The target is a DUF4145 domain-containing protein.

Target sequence: MEPMAGANRGPVPKEVPRNIATDYIESCRVLTISPKASAALARRCLQAVLRAHGYVAKDLAREIDMLLSETDTTKAIPITLRTVVDGIRNFGNFSAHPITDVTTLQIIDVEPAEAEWCLEVLEECFEHFYVRPAHAAARKAALDAKLAAAGKPSSKG

Starting binder: DRERRRLLRRLVEEFPSLRDPEIRREFERGLRRLWRSPRFRRAYRRARREGATEEDALLAAAAAAAYFR

Predicted complex (target, then binder):
Amino acid sequence: MEPMAGANRGPVPKEVPRNIATDYIESCRVLTISPKASAALARRCLQAVLRAHGYVAKDLAREIDMLLSETDTTKAIPITLRTVVDGIRNFGNFSAHPITDVTTLQIIDVEPAEAEWCLEVLEECFEHFYVRPAHAAARKAALDAKLAAAGKPSSKG
Amino acid sequence: DRERRRLLRRLVEEFPSLRDPEIRREFERGLRRLWRSPRFRRAYRRARREGATEEDALLAAAAAAAYFR
């Protein structure tokens, strides 16, 4: 089974919380057996990521809107990820099935494509929300240790 | 099918998400669909005879059935 179209995916980054990583991994594993189950797991995983970072609303579509409307440049997702994340609205606004809730009207005939899209979004979200902040914190900690050893104040941000 | 039910039971023990009833029902529905395929059953049994784990045999057989259906 190929985890995602295009690139071979490695293991989930260690910085991702276990409960979130579990849903992602199992979504990948079940994709060819039950696209519906895969999509459900992928959507639940994405919602968990968004809620863990303060984007809490009545449903996933609203939580995605909150993310896309983020004005704090230290929290906002990069432009390339915005295009991919916004794609859930295009899925829900497919000409055949305009919807107010993508998951309610998600086209059963395109479940594999939806699951693959969600997995792609999740991989980018893992990098944005977990990996890059952890690496930045580690770099800051290393710098601050060197500054302290030299008798200097900690670095800013 | 007794073999299919045994496989599902084993996977529920190994896959935490299959303990969720909704996820399990959708997964079981998909597994039943695949199990109707003689190509799937042959591929699964061949992989098991060759020593593959239940999970690896399932994945290989699902790929084989999807490719030729």
């Amino acid at each position: 089974m190929e985890p995602m179209a295009g690139a071979n995916r490695g293991p989930v980054p260690k910085e991702v919380p276990r409960n979130i990583a579990t849903d992602y991994i199992e979504s990948c594993r079940v994709l060819t057996i039950s696209p519906k189950a895969s999509a459900a797991l992928a959507r639940r995983c994405l919602q968990a990521v968004l809620r863990a970072h303060g984007y809490v609303a009545k449903d996933l579509a609203r939580e995605i809107d909150m993310l896309l409307s983020e004005t704090d440049t230290t929290k906002a997702i990069p432009i390339t990820l915005r295009t991919v994340v916004d794609g859930i609205r295009n899925f829900g606004n497919f000409s055949a099935h305009p919807i107010t809730d993508v998951t309610t009207l998600q086209i059963i005939d395109v479940e594999p494509a939806e699951a693959e899209w969600c997995l792609e979004v999740l991989e980018e979200c893992f990098e944005h929300f977990y990996v890059r902040p952890a690496h930045a914190a580690a770099r800051k900690a290393a710098l601050d240790a060197k500054l302290a050893a030299a008798g200097k104040p900690s670095s800013k941000g | 099918d007794r073999e299919r039910r045994r496989l599902l039971r084993r996977l529920v023990e190994e896959f935490p998400s299959l303990r969720d009833p909704e996820i399990r029902r959708e997964f079981e529905r998909g597994l039943r669909r695949l199990w109707r395929s003689p190509r799937f059953r042959r591929a699964y049994r061949r992989a098991r005879r060759e020593g593959a784990t239940e999970e690896d045999a399932l994945l290989a057989a699902a790929a084989a059935a999807a490719y030729f259906r």

Nothing here has been measured in the lab: the structures and all effects on binding are computed predictions.

## Mutant 1: position 66

Swapping binder Ala66 to Arg gives a much higher predicted affinity. Neither side chain makes a lasting contact with the target from this spot in helix 4. Elsewhere, binder Pro16 replaces Phe15 against target Glu26, but the contacts do not explain so large a gain. This mutant becomes the best design so far.

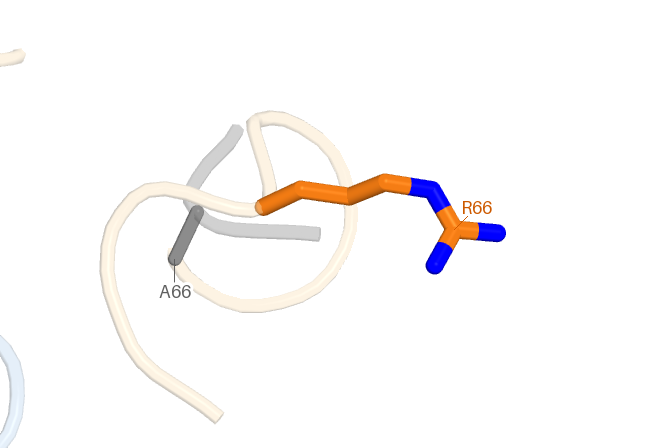
Ala66 to Arg, with the old binder laid onto the new pose, the old side chain gray and the new one orange; target residues, blue in close-ups, are too distant to appear. Each close-up shows one of several predicted models, with close polar atoms joined by dashes; the text goes by what most predictions agree on, which may be fewer bonds.

## Mutant 2: positions 15, 26 and 34

Together, binder Phe15 to Ile, Glu26 to Asp and Leu34 to Tyr are predicted to be helpful. The pose shifts. In the loop, Phe15 lay only against target Arg29, whereas Ile15 also reaches target Glu26 and Val30. In helix 2, binder Glu26 rested on target Ile107; the shorter Asp makes a backbone hydrogen bond to target Ser34, sits against Lys36 and Ala37, and pairs its negative charge with that lysine. Tyr34 covers target Ile33, as Leu did.

The salt bridge and broader loop packing are plausible contributors, though no swap can be credited alone. All three join Arg66 in the best design so far.

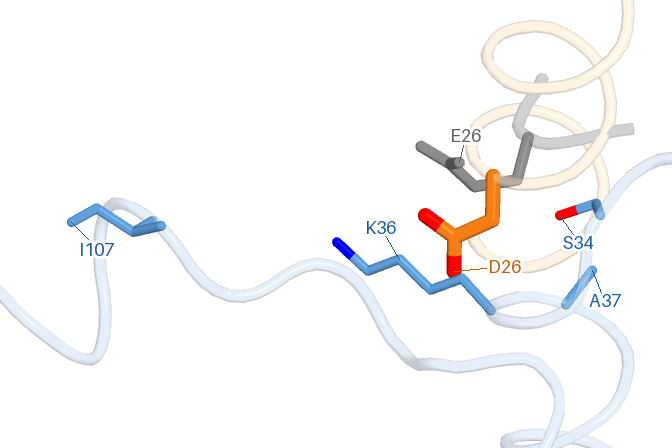
Binder Glu26 to Asp, with target Ser34, Lys36, Ala37 and Ile107.

## Mutant 3: positions 14, 59 and 68

Predicted affinity is about unchanged by binder Glu14 to Val, Leu59 to Lys and Phe68 to Gly. Position 14, in helix 1, keeps its backbone hydrogen bond to target Arg29. In helix 4, Leu59 lay against target Thr32, while Lys only grazes target Ala7. Loop position 68 has no stable partner either way. The swaps are not kept.

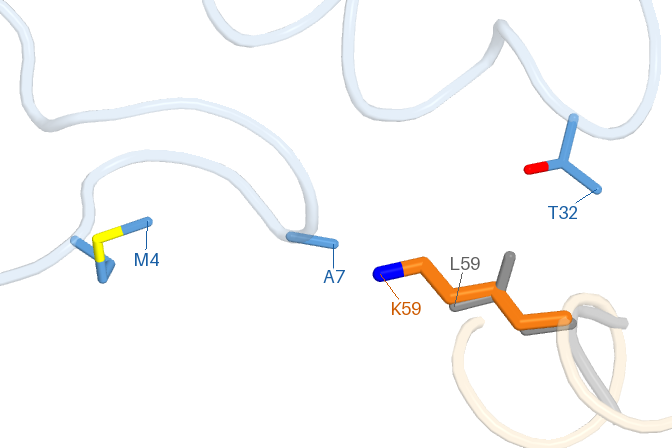
Binder Leu59 to Lys, with target Met4, Ala7 and Thr32.

## Mutant 4: position 14

On its own, binder Glu14 to Val is predicted to be harmless. The hydrogen bond to target Arg29 survives, as expected of one made through the backbone. Binder Ser17 and Asp20 lose their links to target Arg44, and binder Ile23 moves from target Leu41 to Ala37, Leu105 and Ile107. This suggests that the Arg44 contacts can be spared or compensated for. The best design so far stands.

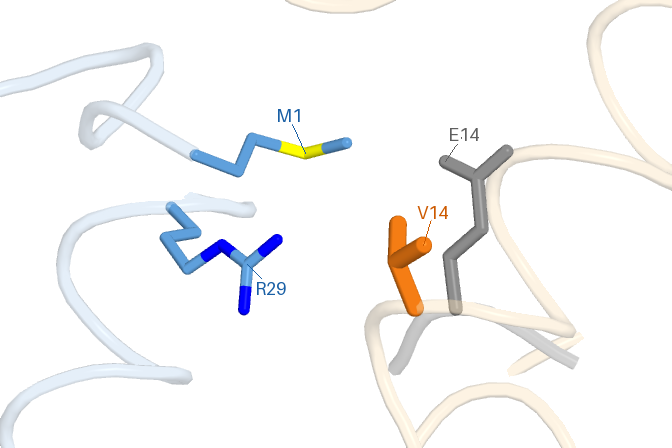
Binder Glu14 to Val, with target Met1 and Arg29.

## Mutant 5: positions 59, 68 and 69

Combining binder Leu59 to Lys, Phe68 to Gly and Arg69 to Gln leaves predicted affinity about level. Lys59 merely brushes target Ala7 and Thr32, where Leu packed against the threonine, and binder Glu55 now leans on target Arg29. The two tail positions do not engage the target before or after, which probably explains their tolerance. Nothing is carried forward.

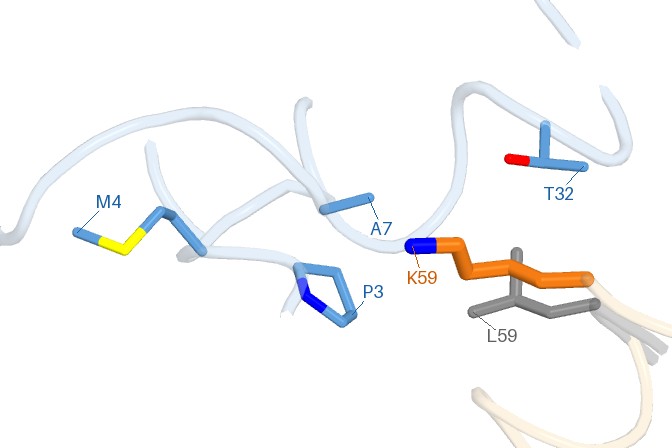
Binder Leu59 to Lys, with target Pro3, Met4, Ala7 and Thr32.

## Mutant 6: position 42

Binder Arg42 to Ala is predicted to be harmless. This helix 3 position has no persistent target contact with either residue, so removing the long, charged side chain takes nothing directly from the interface. The best design so far keeps Arg42.

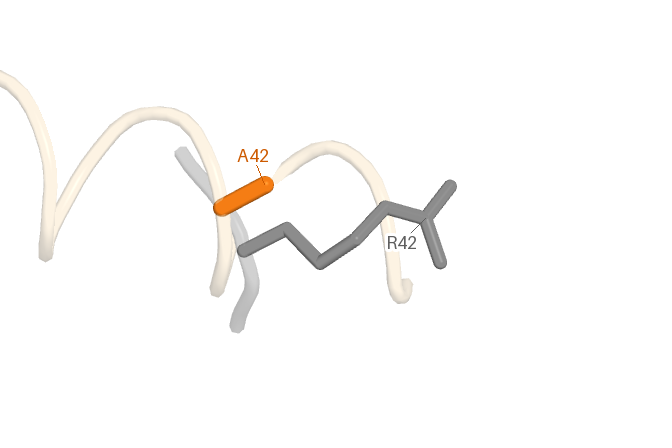
Binder Arg42 to Ala, with no target residue near enough to draw.

## Mutant 7: position 17

With binder Ser17 to Ile, predicted affinity is much lower. The loop serine hydrogen-bonds to target Glu26 through both backbone and side chain, bonds to target Arg44, and touches target Leu41. Ile retains only the Leu41 contact. The pose shifts, drawing binder Ile15 off target Arg29 and Val30 and separating binder Asp20 from target Arg44. A branched, nonpolar side chain seems to prevent the loop from seating closely, and new contacts along helix 2 do not make up for it. The swap is dropped.

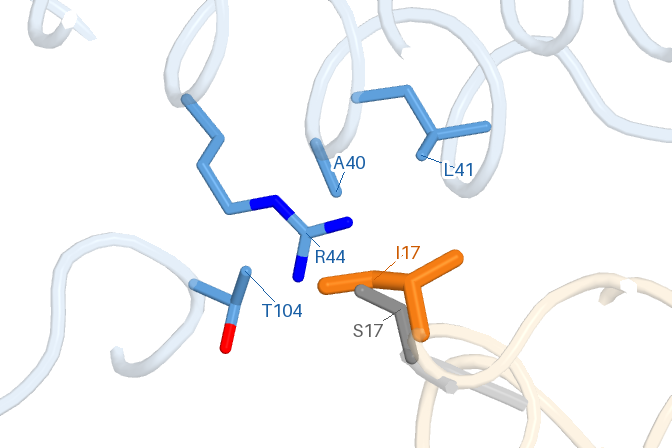
Binder Ser17 to Ile, with the old binder laid onto the new pose, beside target Ala40, Leu41, Arg44 and Thr104.

## Mutant 8: position 27

Binder Phe27 to Ser is predicted to be very harmful. From helix 2, the aromatic ring spans target Val30, Ile33 and Ser34, while the small, polar serine reaches only Ile33. The binder settles differently, gaining some contacts around its loop but losing others with target Leu41 and Arg44. The likely cost is the loss of a broad nonpolar cover for the target's Val30 and Ile33. Phe27 stays.

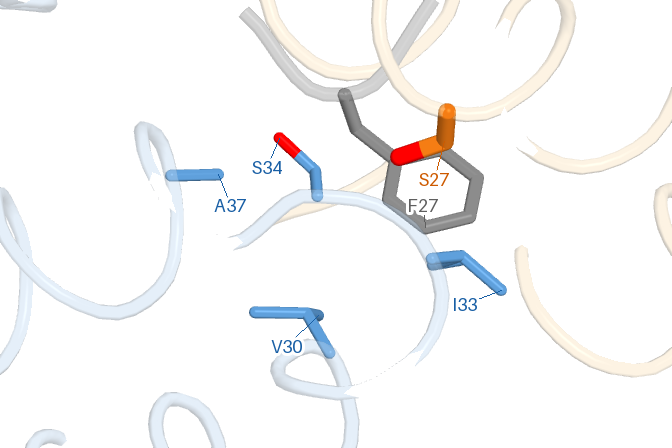
Binder Phe27 to Ser, with target Val30, Ile33, Ser34 and Ala37.

## Mutant 9: position 34

Predicted affinity is far lower after binder Tyr34 to Gly. The tyrosine lies on target Ile33, and glycine has no side chain to take its place. The pose shifts, with binder Ile23 leaving target Leu41 for Ala37 and Leu105. Lost packing may be compounded by a less stable helix 2, since glycine is a poor helix former. The mutant is set aside.

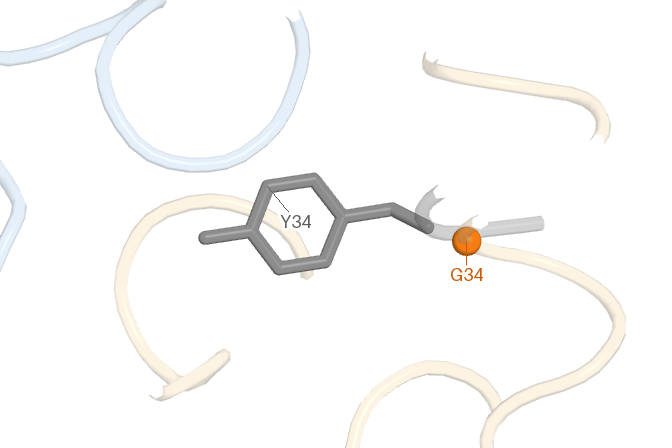
Binder Tyr34 to Gly, with the old binder laid onto the new pose and no target residue close enough to show.

## Mutant 10: position 59

Changing binder Leu59 to Glu makes little difference to predicted affinity. Glu maintains the packing against target Thr32 and adds a hydrogen bond to it, while binder Glu55 gains packing with target Arg29. An added hydrogen bond need not help, because its partners must give up bonds to water. With Lys also tolerated here, the position appears undemanding. Leu59 is retained.

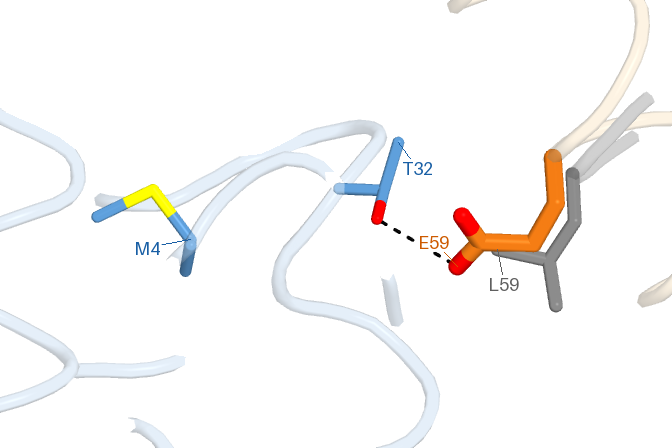
Binder Leu59 to Glu, with target Met4 and Thr32.

## Mutant 11: position 17

Binder Ser17 to Arg is predicted to be severely harmful. Serine fits against target Glu26, Leu41 and Arg44, but the mutant cannot be placed reliably, so its contacts are unknown. Arginine could in principle pair with target Glu26; more likely it is too bulky, and its charge may also repel target Arg44. The best design so far is unchanged.

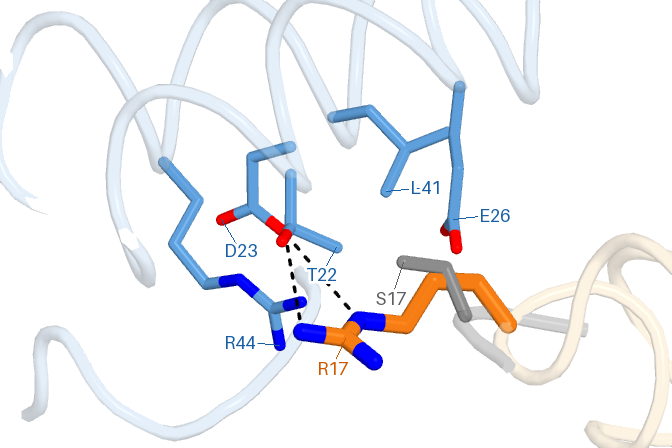
Binder Ser17 to Arg, with target Thr22, Asp23, Glu26, Leu41 and Arg44.

## Mutant 12: position 17

Predicted affinity holds roughly steady with binder Ser17 to Gly. Glycine keeps the backbone hydrogen bond to target Glu26 while giving up serine's other contacts, and binder Asp20 loses its salt bridge to target Arg44. Set beside Ile and Arg, this implies that small size and a close backbone approach matter more than the hydroxyl. With no gain, Ser17 remains.

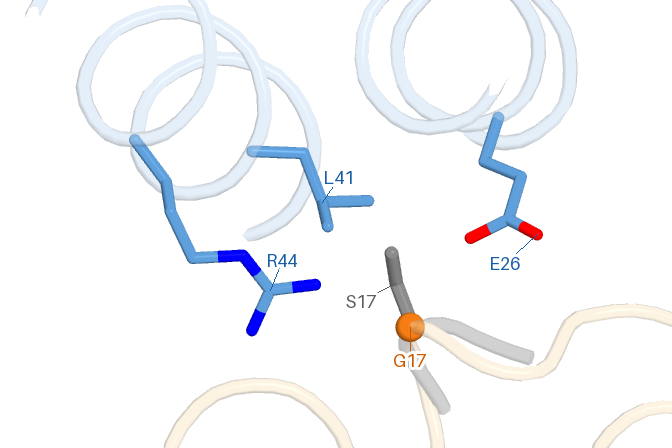
Binder Ser17 to Gly, with the old binder laid onto the new pose, beside target Glu26, Leu41 and Arg44.

## Mutant 13: position 16

The binder swap Pro16 to Asn is predicted to be strongly harmful. Proline makes only glancing contact with target Glu26, and the mutant has no trustworthy pose, so contacts do not account for the loss. One possibility is that proline's rigid ring shapes the loop that presents binder Ile15 and Ser17. The swap is not adopted.

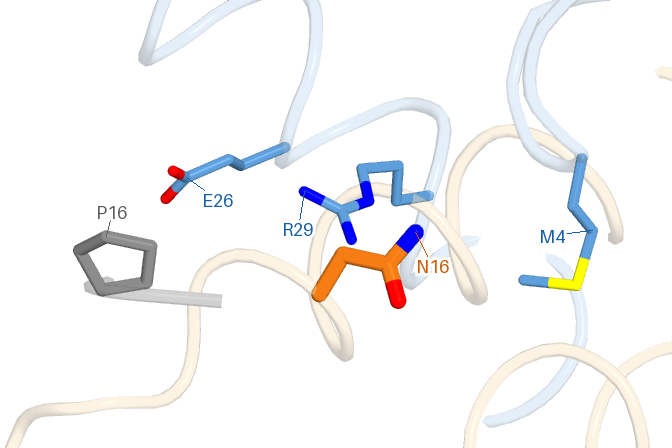
Binder Pro16 to Asn, with the mutant laid onto the earlier design's pose, near target Met4, Glu26 and Arg29.

## Mutant 14: position 29

Binder Arg29 to Met has about the same predicted affinity as the best design so far. This helix 2 arginine forms a salt bridge with target Asp109 but also sits near the positive charge of target Lys36. Methionine removes both the attraction and the repulsion and rests against the lysine, so the effects may cancel. The binder keeps its arginine.

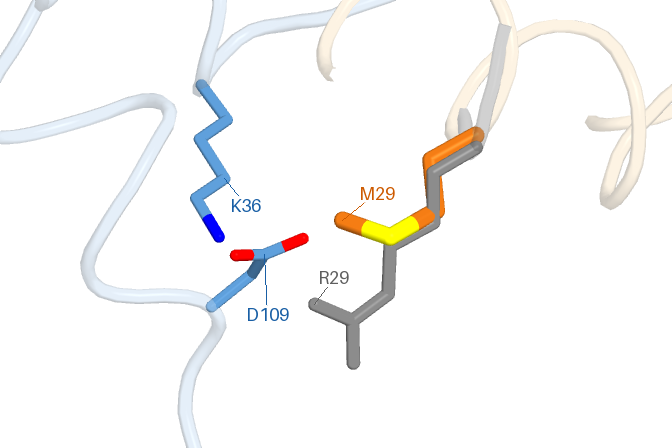
Binder Arg29 to Met, with target Lys36 and Asp109.

## Mutant 15: positions 26, 40 and 56

As a set, binder Asp26 to Leu, Phe40 to His and Asp56 to Ser are predicted to be very harmful. Leu26 preserves the backbone bond to target Ser34 and the packing with Lys36 and Ala37, but cannot form the salt bridge. In helix 3, the more polar His40 loses the contact Phe made with target Ile33. In helix 4, Ser56 gives up only a faint touch on target Met4.

Binder Ile15 also leaves target Val30, and binder Leu59 leaves target Thr32. The lost charge pair and thinner cover on Ile33 are the likeliest causes, but cannot be separated. None of the swaps is kept.

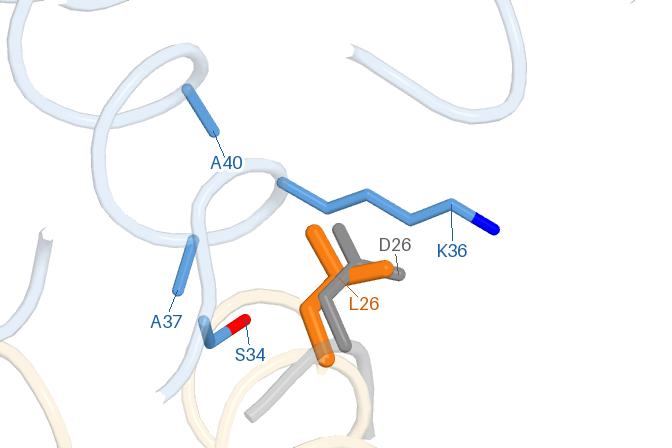
Binder Asp26 to Leu, with target Ser34, Lys36, Ala37 and Ala40.

## Mutant 16: position 14

Binder Glu14 to Ala is predicted to be harmless. Like valine, alanine keeps the backbone hydrogen bond to target Arg29, so the side chain seems to matter little. The pose shifts, the links to target Arg44 disappear, and binder Ile23 trades target Leu41 for Ala37 and Leu105, all without evident cost. Glu14 stays in place.

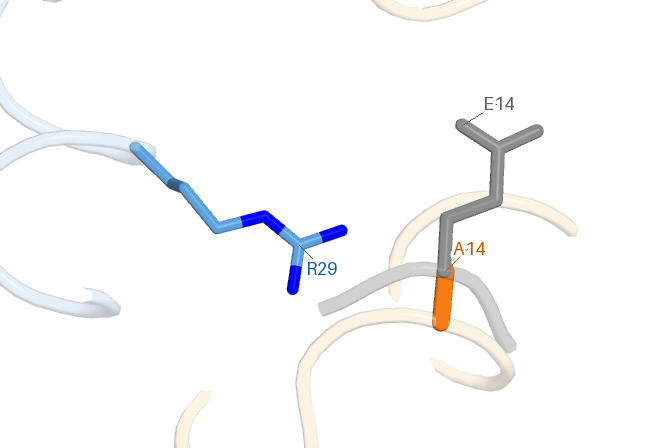
Binder Glu14 to Ala, with target Arg29.

## Mutant 17: positions 26, 34 and 58

Binder Asp26 to Asn, Tyr34 to Lys and Leu58 to Phe together give a far lower predicted affinity. No dependable pose emerges, leaving only the old contacts to reason from. Asn lacks the charge that paired with target Lys36. Tyr34 and helix 4's Leu58 both lay on target Ile33, where Lys would bring a charge and Phe extra bulk. Any of these could contribute, and all are discarded.

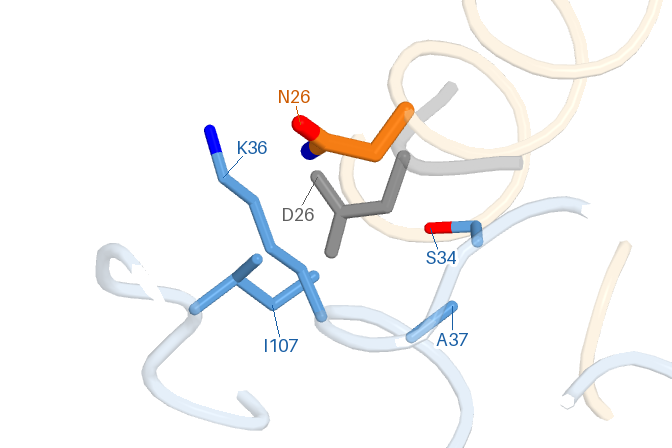
Binder Asp26 to Asn, with target Ser34, Lys36, Ala37 and Ile107.

## Mutant 18: position 23

Swapping binder Ile23 to Ser is predicted to be highly harmful. This helix 2 isoleucine rests on target Leu41, and in tolerated mutants that lose this contact it finds other nonpolar partners. The serine mutant's placement is uncertain, but a small, polar side chain presumably serves none of those surfaces well. Ile23 is retained.

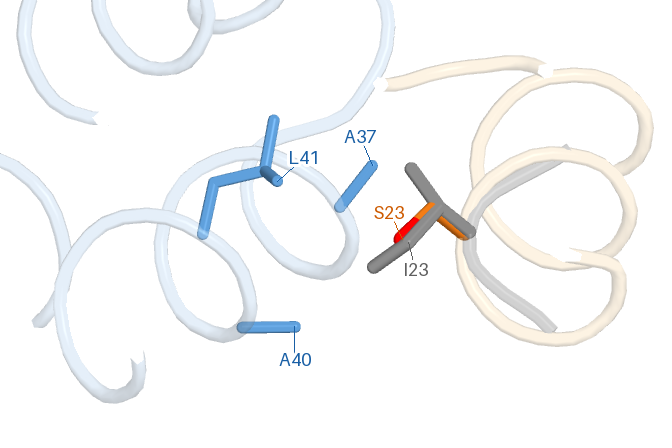
Binder Ile23 to Ser, with the mutant laid onto the earlier design's pose, near target Ala37, Ala40 and Leu41.

## Mutant 19: position 31

Predicted affinity is much lower for binder Leu31 to Gln. The leucine, in helix 2, is among the side chains surrounding target Ile33, and the mutant yields no reliable complex. Burying a polar amide in this nonpolar cluster could disturb the interface, the binder's own fold, or both. The swap is left out.

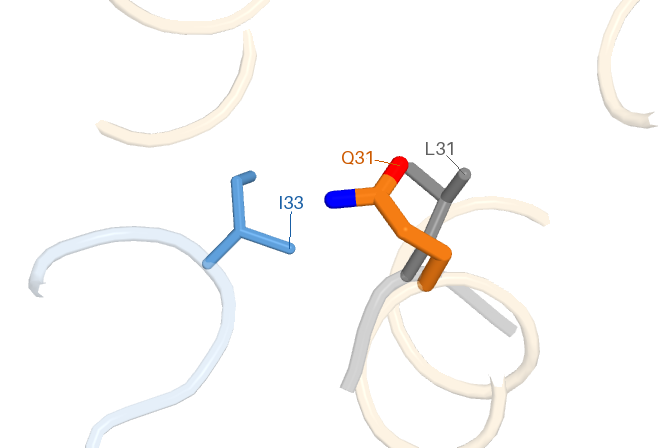
Binder Leu31 to Gln, with the mutant laid onto the earlier design's pose, next to target Ile33.

## The overall best design

Mutant 2 is the best overall, with a much higher predicted affinity than the starting binder. It carries Phe15 to Ile, Glu26 to Asp, Leu34 to Tyr and Ala66 to Arg.

Final sequence: DRERRRLLRRLVEEIPSLRDPEIRRDFERGLRRYWRSPRFRRAYRRARREGATEEDALLAAAAAARYFR

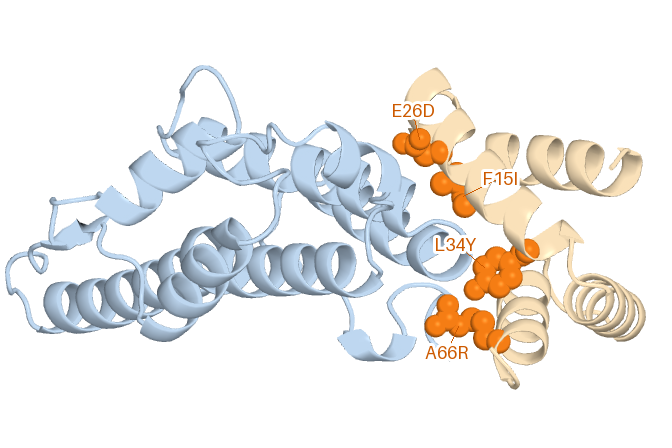
The whole final complex, with the target pale blue, the binder pale orange and the side chains that differ from the start as orange spheres.

## What the target wants

The predictions favor a nonpolar cluster around target Ile33, formed by binder Phe27, Leu31, Tyr34, Phe40 and Leu58. Single swaps support large hydrophobic or aromatic side chains at 27, 31 and 34; the evidence for 40 and 58 comes only from combinations. Nearby, binder Ile15 covers target Val30, and binder position 23 favors a hydrophobic residue facing target Leu41.

In the binder's loop, the predictions favor Pro16 and a small residue at 17, Ser or Gly, whose backbone can reach target Glu26. An acidic residue at binder position 26 that reaches target Lys36, as Asp does, looks useful, though it is never tested alone. Binder Arg66 is strongly favored for reasons the contacts do not reveal.

Binder positions 14, 29, 42, 59, 68 and 69 tolerate the swaps tried, and contacts with target Arg44 appear dispensable. The changes to avoid, by these predictions, are bulk at binder position 17, loss of the proline before it, and small or polar replacements in the hydrophobic face of helix 2.